The target is a retrotransposon gag domain-containing protein from pigeon pea, Cajanus cajan, or possibly one domain of it. The site is a helical surface with its adjoining loops and the target's N-terminus, and the binder is a 116-residue nanobody. Nothing here has been measured: the structures and all effects on binding are computed.

Target sequence: METPLPQGWKPPHLDHYDGTTDPDEHIDLYTTQVNLYTNNDAILCRVFPTSLKGAALNWYTQLPAESINSFSTLVRRFTTQYATSRPHHITLPALASLRQNDDEDKI

Starting nanobody: QLQLVESGGGLVQAGGSMRLSCAASGSISADLMGWHRQAPGKQRELVAAILDESTYYDDSVKGRFTISRDNTKNTVYLQMNSLKVEDTAVYYCARFEFDGILRKYWGQGTQVTVSS

Predicted starting complex, target first:
């Protein structure tokens, strides 16, 4: 049984996500738009693919069946998939290099 | 129970064109719909997908295939142009739906055979 969309529902007004921009910002914008109508977890999940395009839409179609049962799980999968599209993504080697000298070299 | 019925497959010469149809037993206007194909001895792969304004195409078919939908007829189409022998496969319509859990629905498939 499908969860009905709220009365007066309109599709979210946002740029569709293609995998190349900040995934956290996309989730924030998406959630803000849907929350104008509902906080329902099932509706957040159901509508989410309407916010995607290109490679990100393909990613959604490749999710294992029955692997998503909550919006928090969907978001975790999504932001993990696109973690390298975050601005200021820092790797463990880069962090290690910032602490290379433990002497008075610190600022 | 949602049903998806593919049609339009058959035999076609290389360089030819063919249009596949997928009729759904219910509304598809809010659903992610896709075409997948499975060649002999290969895994089923996504060929094209459509959701509202957004489309996706696999690189192997980009520029040759076009996915579209008619929400008033609950039908999804795949227009296939400049067909190659490598396009020979069973083509499946798919619907991706969330109703408390993510579900995928498949049609029975339609055979497309491209002869040289």
């Amino acid at each position: 049984m499908e969860t009905p969309l709220p009365q007066g529902w309109k599709p979210p007004h946002l740029d569709h996500y293609d995998g190349t921009t900040d995934p956290d910002e996309h989730i924030d914008l998406y959630t803000t738009q849907v929350n104008l109508y509902t906080n329902n977890d099932a509706i957040l999940c159901r509508v989410f693919p309407t916010s995607l395009k290109g490679a990100a839409l393909n990613w959604y179609t490749q999710l294992p069946a029955e692997s998503i049962n909550s919006f928090s799980t969907l978001v975790r999968r999504f932001t993990t998939q696109y973690a390298t599209s975050r601005p200021h993504h820092i790797t463990l080697p880069a962090l290690a290099s910032l602490r290379q000298n433990d002497d008075e070299d610190k600022i | 129970q949602l049903q998806l019925v593919e049609s339009g497959g058959g035999l076609v010469q290389a360089g030819g064109s063919m249009r596949l149809s997928c009729a759904a037993s219910g509304s598809i206007s809010a659903d992610l719909m896709g075409w997948h194909r499975q060649a002999p001895g290969k895994q089923r792969e996504l060929v094209a997908a459509i959701l509202d304004e957004s489309t996706y195409y696999d690189d192997s078919v980009k520029g040759r295939f076009t996915i579209s939908r008619d929400n008033t007829k609950n039908t999804v189409y795949l227009q296939m142009n400049s067909l190659k022998v490598e396009d020979t496969a069973v083509y499946y319509c798919a619907r991706f739906e969330f109703d408390g859990i993510l579900r995928k629905y498949w049609g029975q498939g339609t055979q497309v055979t491209v002869s040289s």

Numbering runs sequentially along each chain, not by an antibody scheme. Each mutant is made from and compared with the reference, the best design so far.

With Leu32Met and Ser54Ile, the complex is predicted to form about as readily as before. In CDR1, methionine keeps the target's Leu57 and Tyr60 but trades Thr61 for Pro49. In CDR2, isoleucine exchanges a hydrogen bond to target His16 for packing against Pro11 and Thr50. Gains and losses may cancel, and neither change is kept.

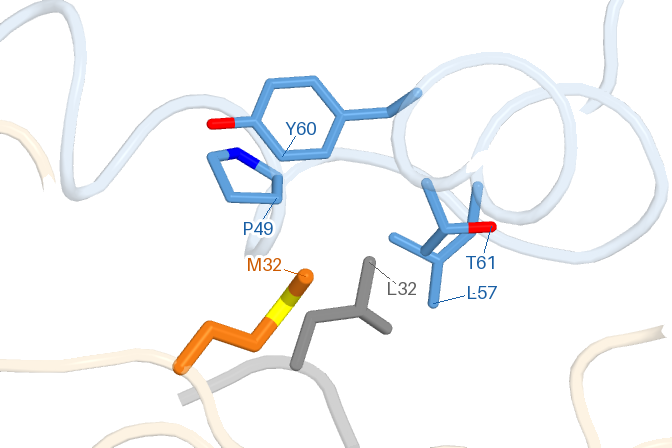
Leu32Met, with the old side chain gray, the new one orange, and target Pro49, Leu57, Tyr60 and Thr61 blue. Each close-up shows one of several predicted models, with close polar atoms joined by dashes; the text goes by what most predictions agree on, which may be fewer bonds.

For predicted binding, Asp99Arg with Leu102Val is a large step backward. In the reference's CDR3, Asp99 hydrogen-bonds to the backbone of target Met1, and Leu102 lies against target Tyr60, Leu63 and Ile68. The mutant cannot be placed reliably, and the two changes cannot be judged separately.

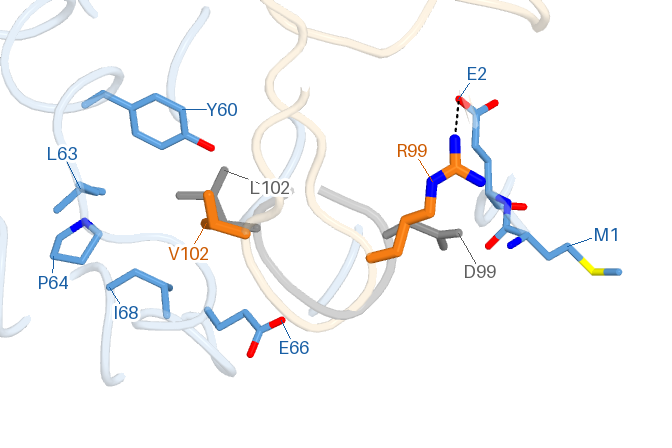
Asp99Arg and Leu102Val, with target Met1, Glu2, Tyr60, Leu63 and Ile68.

With Leu32Ala in place, modelled engagement of the target is far worse. Leucine touches target Leu57, Tyr60 and Thr61, whereas alanine yields no dependable structure of the complex. A methyl group is probably too small to cover this largely hydrophobic patch.

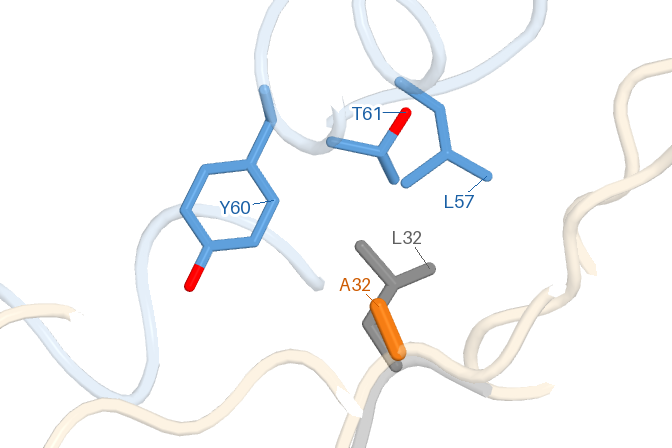
Leu32Ala, with target Leu57, Tyr60 and Thr61.

Upon Ile101Thr, the complex is expected to form more readily, and this mutant becomes the reference. Threonine preserves isoleucine's contact with target Glu66 and adds a hydrogen bond to the backbone of Ile68. Both side chains are beta-branched, so the gain plausibly comes from offering the target's loop a hydroxyl.

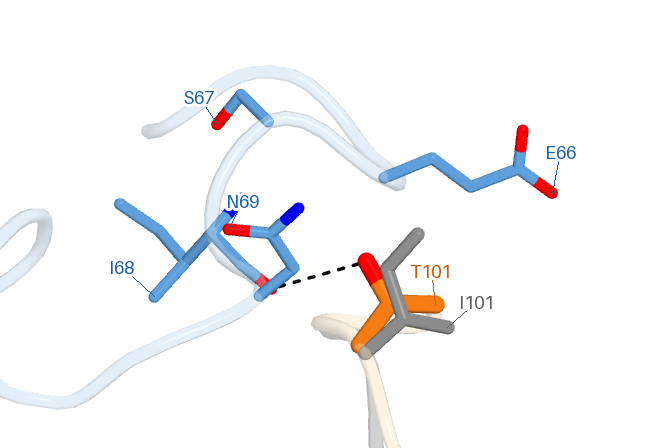
Ile101Thr, with target Glu66, Ser67, Ile68 and Asn69.

Leu32Met on its own is a step backward in computed binding. Methionine still reaches target Leu57 and Tyr60 but loses Thr61, suggesting that branched leucine fits better than a flexible, unbranched chain. The earlier neutral result with methionine came with different residues at binder positions 54 and 101.

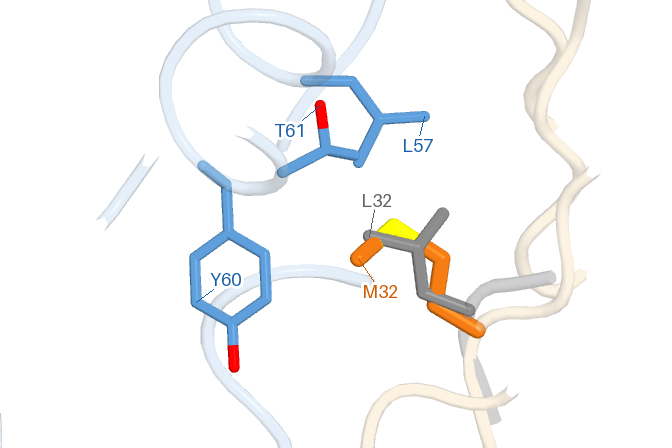
Leu32Met, with target Leu57, Tyr60 and Thr61.

With Phe98Ile, the nanobody is predicted to engage the target far worse. The CDR3 phenyl ring lies among target Ala42, Cys45, Arg46, Ile68 and Asn69, bridging helix and loop. Isoleucine retains only Arg46 of these and meets Pro49 and Tyr60 instead, while binder Asp99 loses its hydrogen bond to target Met1.

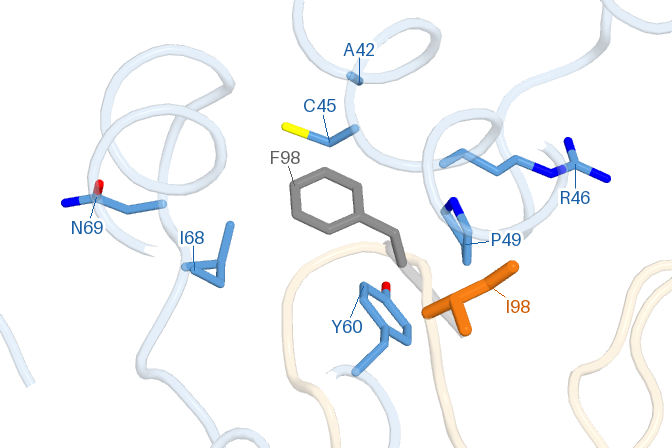
Phe98Ile, with target Ala42, Cys45, Arg46, Pro49, Tyr60, Ile68 and Asn69.

Upon Phe98Leu, the modelled complex forms far less readily, and no trustworthy arrangement emerges. Since both aliphatic replacements fare badly, this pocket seems to need the size and flatness of a ring as well as hydrophobicity.

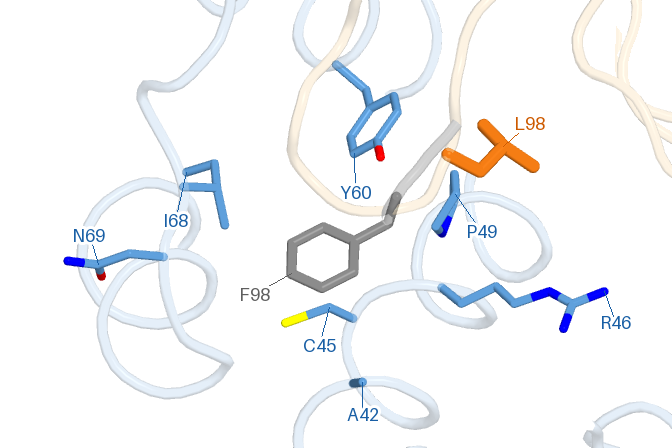
Phe98Leu, with target Ala42, Cys45, Arg46, Ile68 and Asn69.

In predicted binding, Leu51His is neither a gain nor a loss. This CDR2 leucine rests on target Pro49 and Thr50, and histidine keeps only Thr50. The proline contact appears dispensable, and the reference stands.

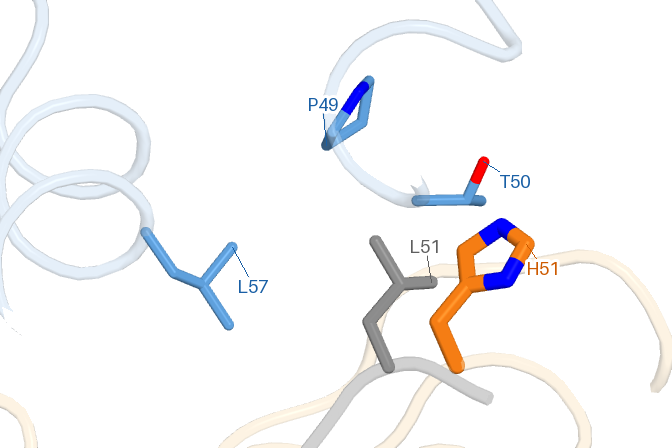
Leu51His, with target Pro49, Thr50 and Leu57.

With Leu51Phe in place, computed engagement matches the reference. The ring stays on target Thr50 and swaps Pro49 for Val47. The position evidently has room for more bulk without profiting from it, so leucine remains.

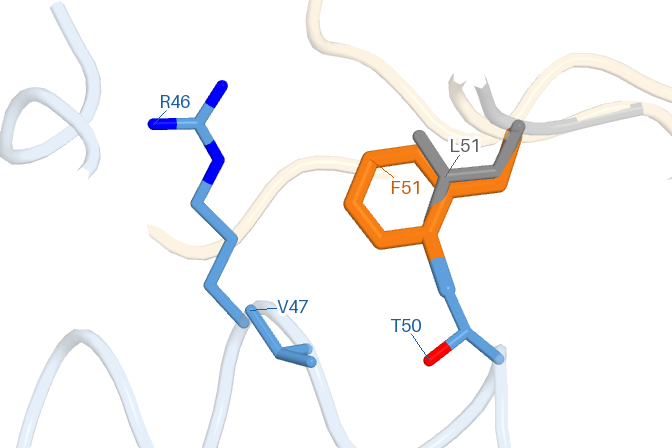
Leu51Phe, with the old binder overlaid on the new pose beside target Arg46, Val47 and Thr50.

Upon Asp52Tyr, the complex is expected to form about as readily. Aspartate only grazes target Pro11, while tyrosine settles against both Pro11 and Thr50. Contacts with target Thr61 and Ala65 lapse elsewhere, perhaps offsetting this, and the change is dropped.

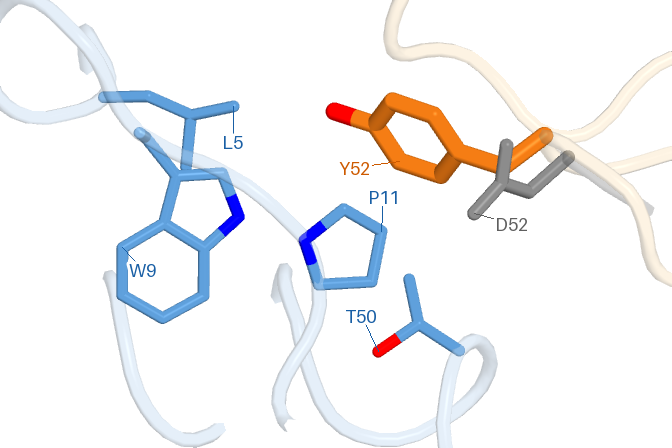
Asp52Tyr, with target Leu5, Trp9, Pro11 and Thr50.

Glu97Lys improves predicted binding and is carried forward. The CDR3 glutamate sits close to the target's Glu2, putting like charges together. Lysine makes a salt bridge to that same residue, so a likely repulsion becomes an attraction.

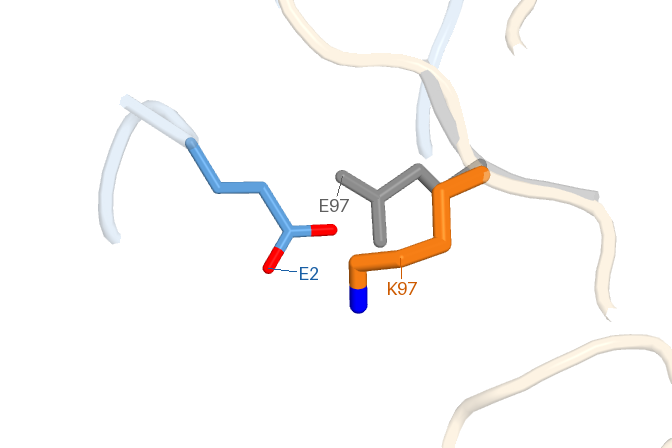
Glu97Lys, with target Glu2.

With Leu51Lys and Tyr56Thr together, modelled engagement is far worse. Lysine touches target Thr50 but not Pro49. Threonine hydrogen-bonds to the backbone of target Gly54 but gives up the tyrosine's packing on Gly54 and Asn58, and binder Asp99 leaves target Met1. Losing the broad ring is a plausible cause, though this pair does not isolate it.

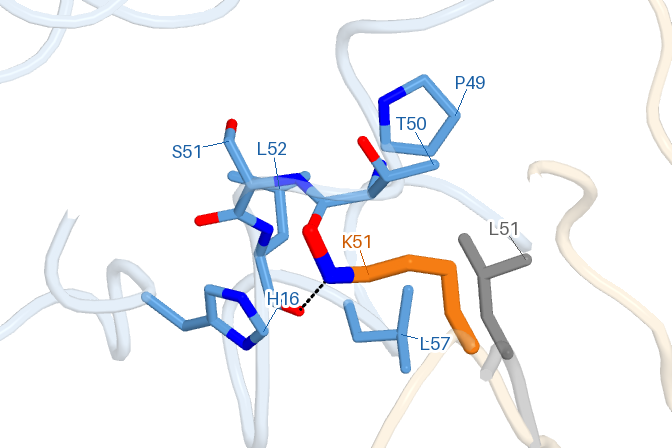
Leu51Lys, with target His16, Pro49, Thr50 and Leu57.

Upon Thr101Lys, the complex is predicted to form less readily. Lysine still lies against target Glu66 but makes no hydrogen bond to the Ile68 backbone. Isoleucine lacks that bond too, which supports a role for the threonine hydroxyl.

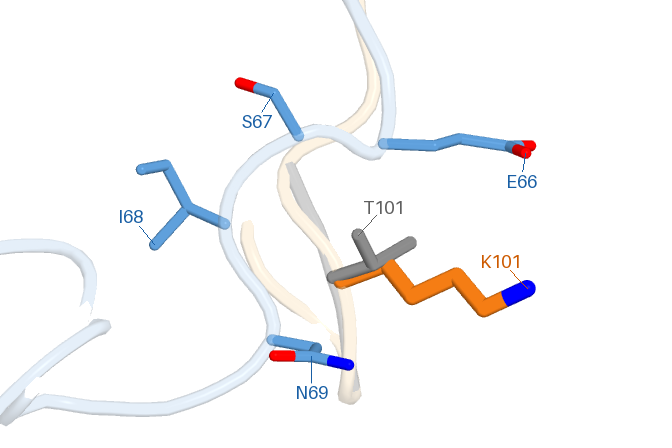
Thr101Lys, with target Glu66, Ser67, Ile68 and Asn69.

For computed binding, Leu102Glu is a large step backward, and the mutant has no reliable docking position. Leucine contacts target Tyr60 and Leu63 while its main chain pairs with Glu66 and Ile68. A carboxylate would presumably be costly to bury on that nonpolar surface, especially near the target's acidic Glu66.

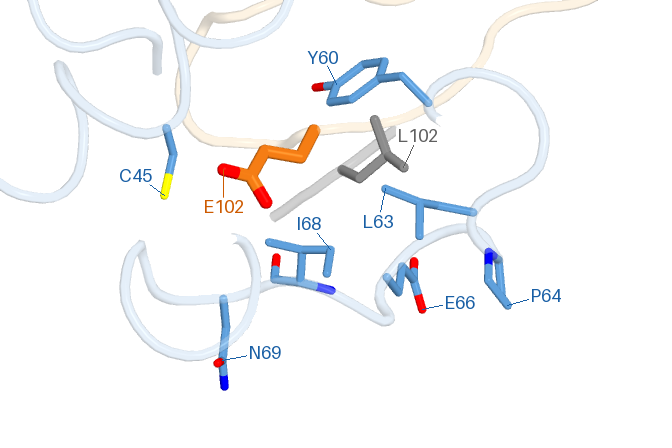
Leu102Glu overlaid on the earlier design's pose, with target Tyr60, Leu63, Glu66 and Ile68.

With Leu102Val alone, the nanobody is expected to engage the target less well. The main-chain hydrogen bonds survive, but the shorter side chain touches target Ile68 in place of Tyr60 and Leu63. Reaching those two residues seems to matter beyond the backbone pairing.

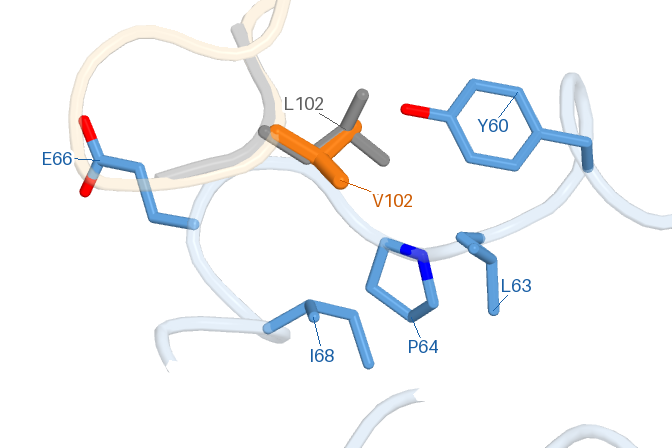
Leu102Val, with target Tyr60, Leu63, Glu66 and Ile68.

Upon Thr55Leu and Tyr56Phe, the modelled complex forms about as readily, and neither is adopted. Binder position 55 merely brushes the target with either side chain. Phenylalanine covers target Gly54 and Asn58 as tyrosine does, suggesting that the ring matters more than its hydroxyl.

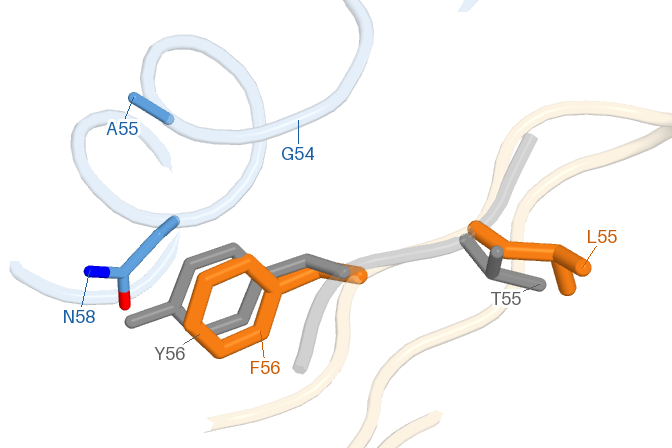
Thr55Leu and Tyr56Phe, with target Gly54, Ala55 and Asn58.

Ser54Phe brings neither gain nor loss in predicted binding. Serine hydrogen-bonds to target His16 and touches Lys53, whereas phenylalanine leans on His16, Thr50 and Leu57. Binder Leu32 meanwhile shifts from target Leu57 and Thr61 toward Pro49, so the ring may simply redistribute the packing. Serine stays.

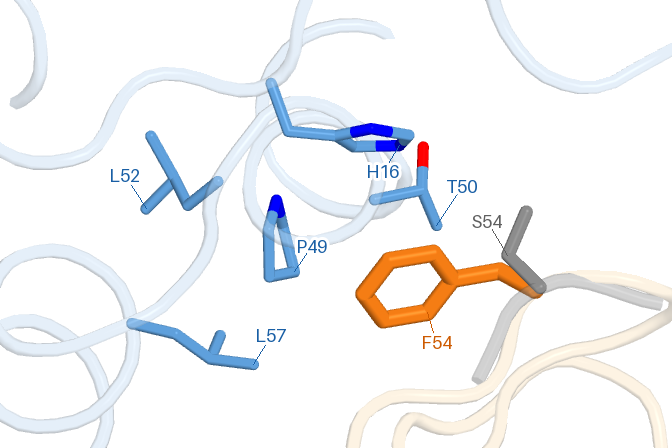
Ser54Phe, with the old binder overlaid on the new pose beside target His16, Thr50 and Leu57.

With Leu51Lys and Leu102Tyr in place, computed engagement is better, and both enter the reference. Lysine keeps the contacts with target Pro49 and Thr50 and adds a hydrogen bond to Thr50. Tyrosine preserves the main-chain pairing, extends the packing from target Tyr60 and Leu63 to Pro64 and Ala65, and hydrogen-bonds to the backbone of Tyr60 and Thr61. A ring with a polar tip seems well suited to this helix end, where backbone carbonyls are often available.

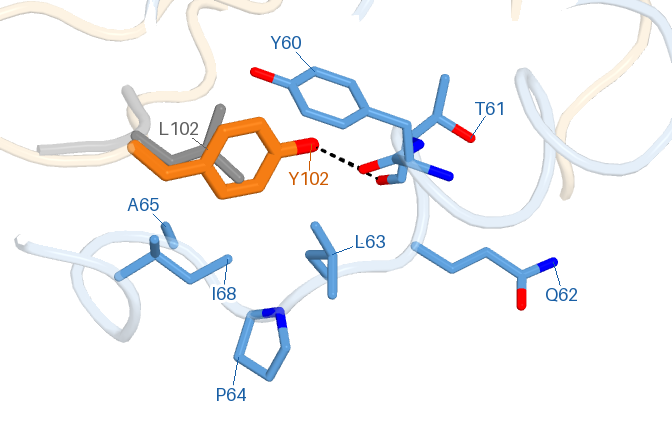
Leu102Tyr, with target Tyr60, Thr61, Leu63, Pro64 and Ala65.

Upon Tyr102Leu, the complex is predicted to form far less readily. Leucine holds target Tyr60 and Leu63 but forfeits Pro64, Ala65 and the hydrogen bonds to the helix end. Because binder Lys51 is still present, this isolates the tyrosine as a major contributor, while any benefit from the lysine remains unproven.

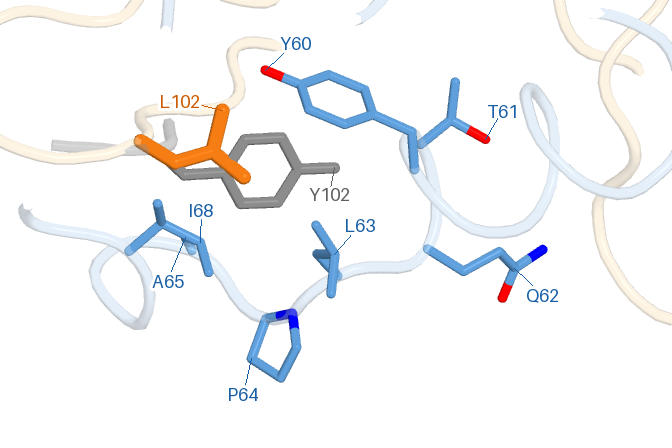
Tyr102Leu, with target Tyr60, Thr61, Leu63, Pro64 and Ala65.

The best design of the series carries Leu51Lys, Glu97Lys, Ile101Thr and Leu102Tyr. Its predicted binding is far better than that of the start, and its interface is modelled with confidence.

Final nanobody: QLQLVESGGGLVQAGGSMRLSCAASGSISADLMGWHRQAPGKQRELVAAIKDESTYYDDSVKGRFTISRDNTKNTVYLQMNSLKVEDTAVYYCARFKFDGTYRKYWGQGTQVTVSS

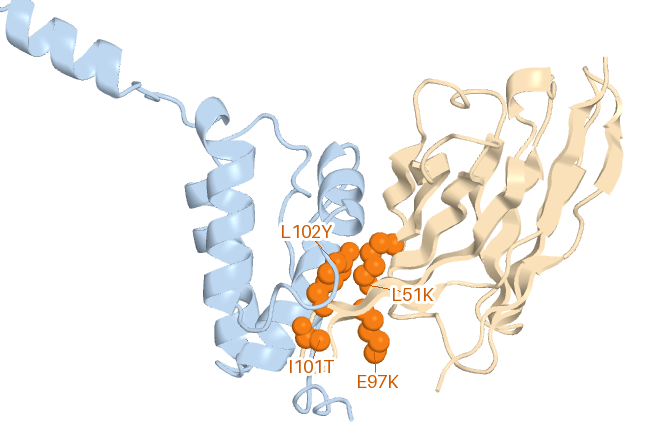
The whole final complex, with the target pale blue, the binder pale orange, and side chains that differ from the start as orange spheres.

The predictions favor a binder that grips this target mainly through CDR3. They prefer phenylalanine at 98, between the target's Ala42 and Cys45 on one side and Ile68 and Asn69 on the other, and tyrosine at 102, reaching the helix end while its main chain pairs with target Glu66 and Ile68. Around these rings they favor a small hydroxyl side chain at 101 for the target's loop and a positive charge at 97 facing target Glu2. Binder Arg103 also makes a salt bridge with target Glu66, though no mutant tests it.

Outside CDR3, the preference is for leucine at 32, against target Leu57, Tyr60 and Thr61, and probably an aromatic ring at 56, over target Gly54 and Asn58. Binder positions 51, 52, 54 and 55 look tolerant, and extra hydrophobic bulk there brings no predicted gain. The things to avoid in the binder are alanine or methionine at 32, an aliphatic residue at 98, loss of the hydroxyl at 101, a short side chain at 102, and a negative charge at 97 or 102.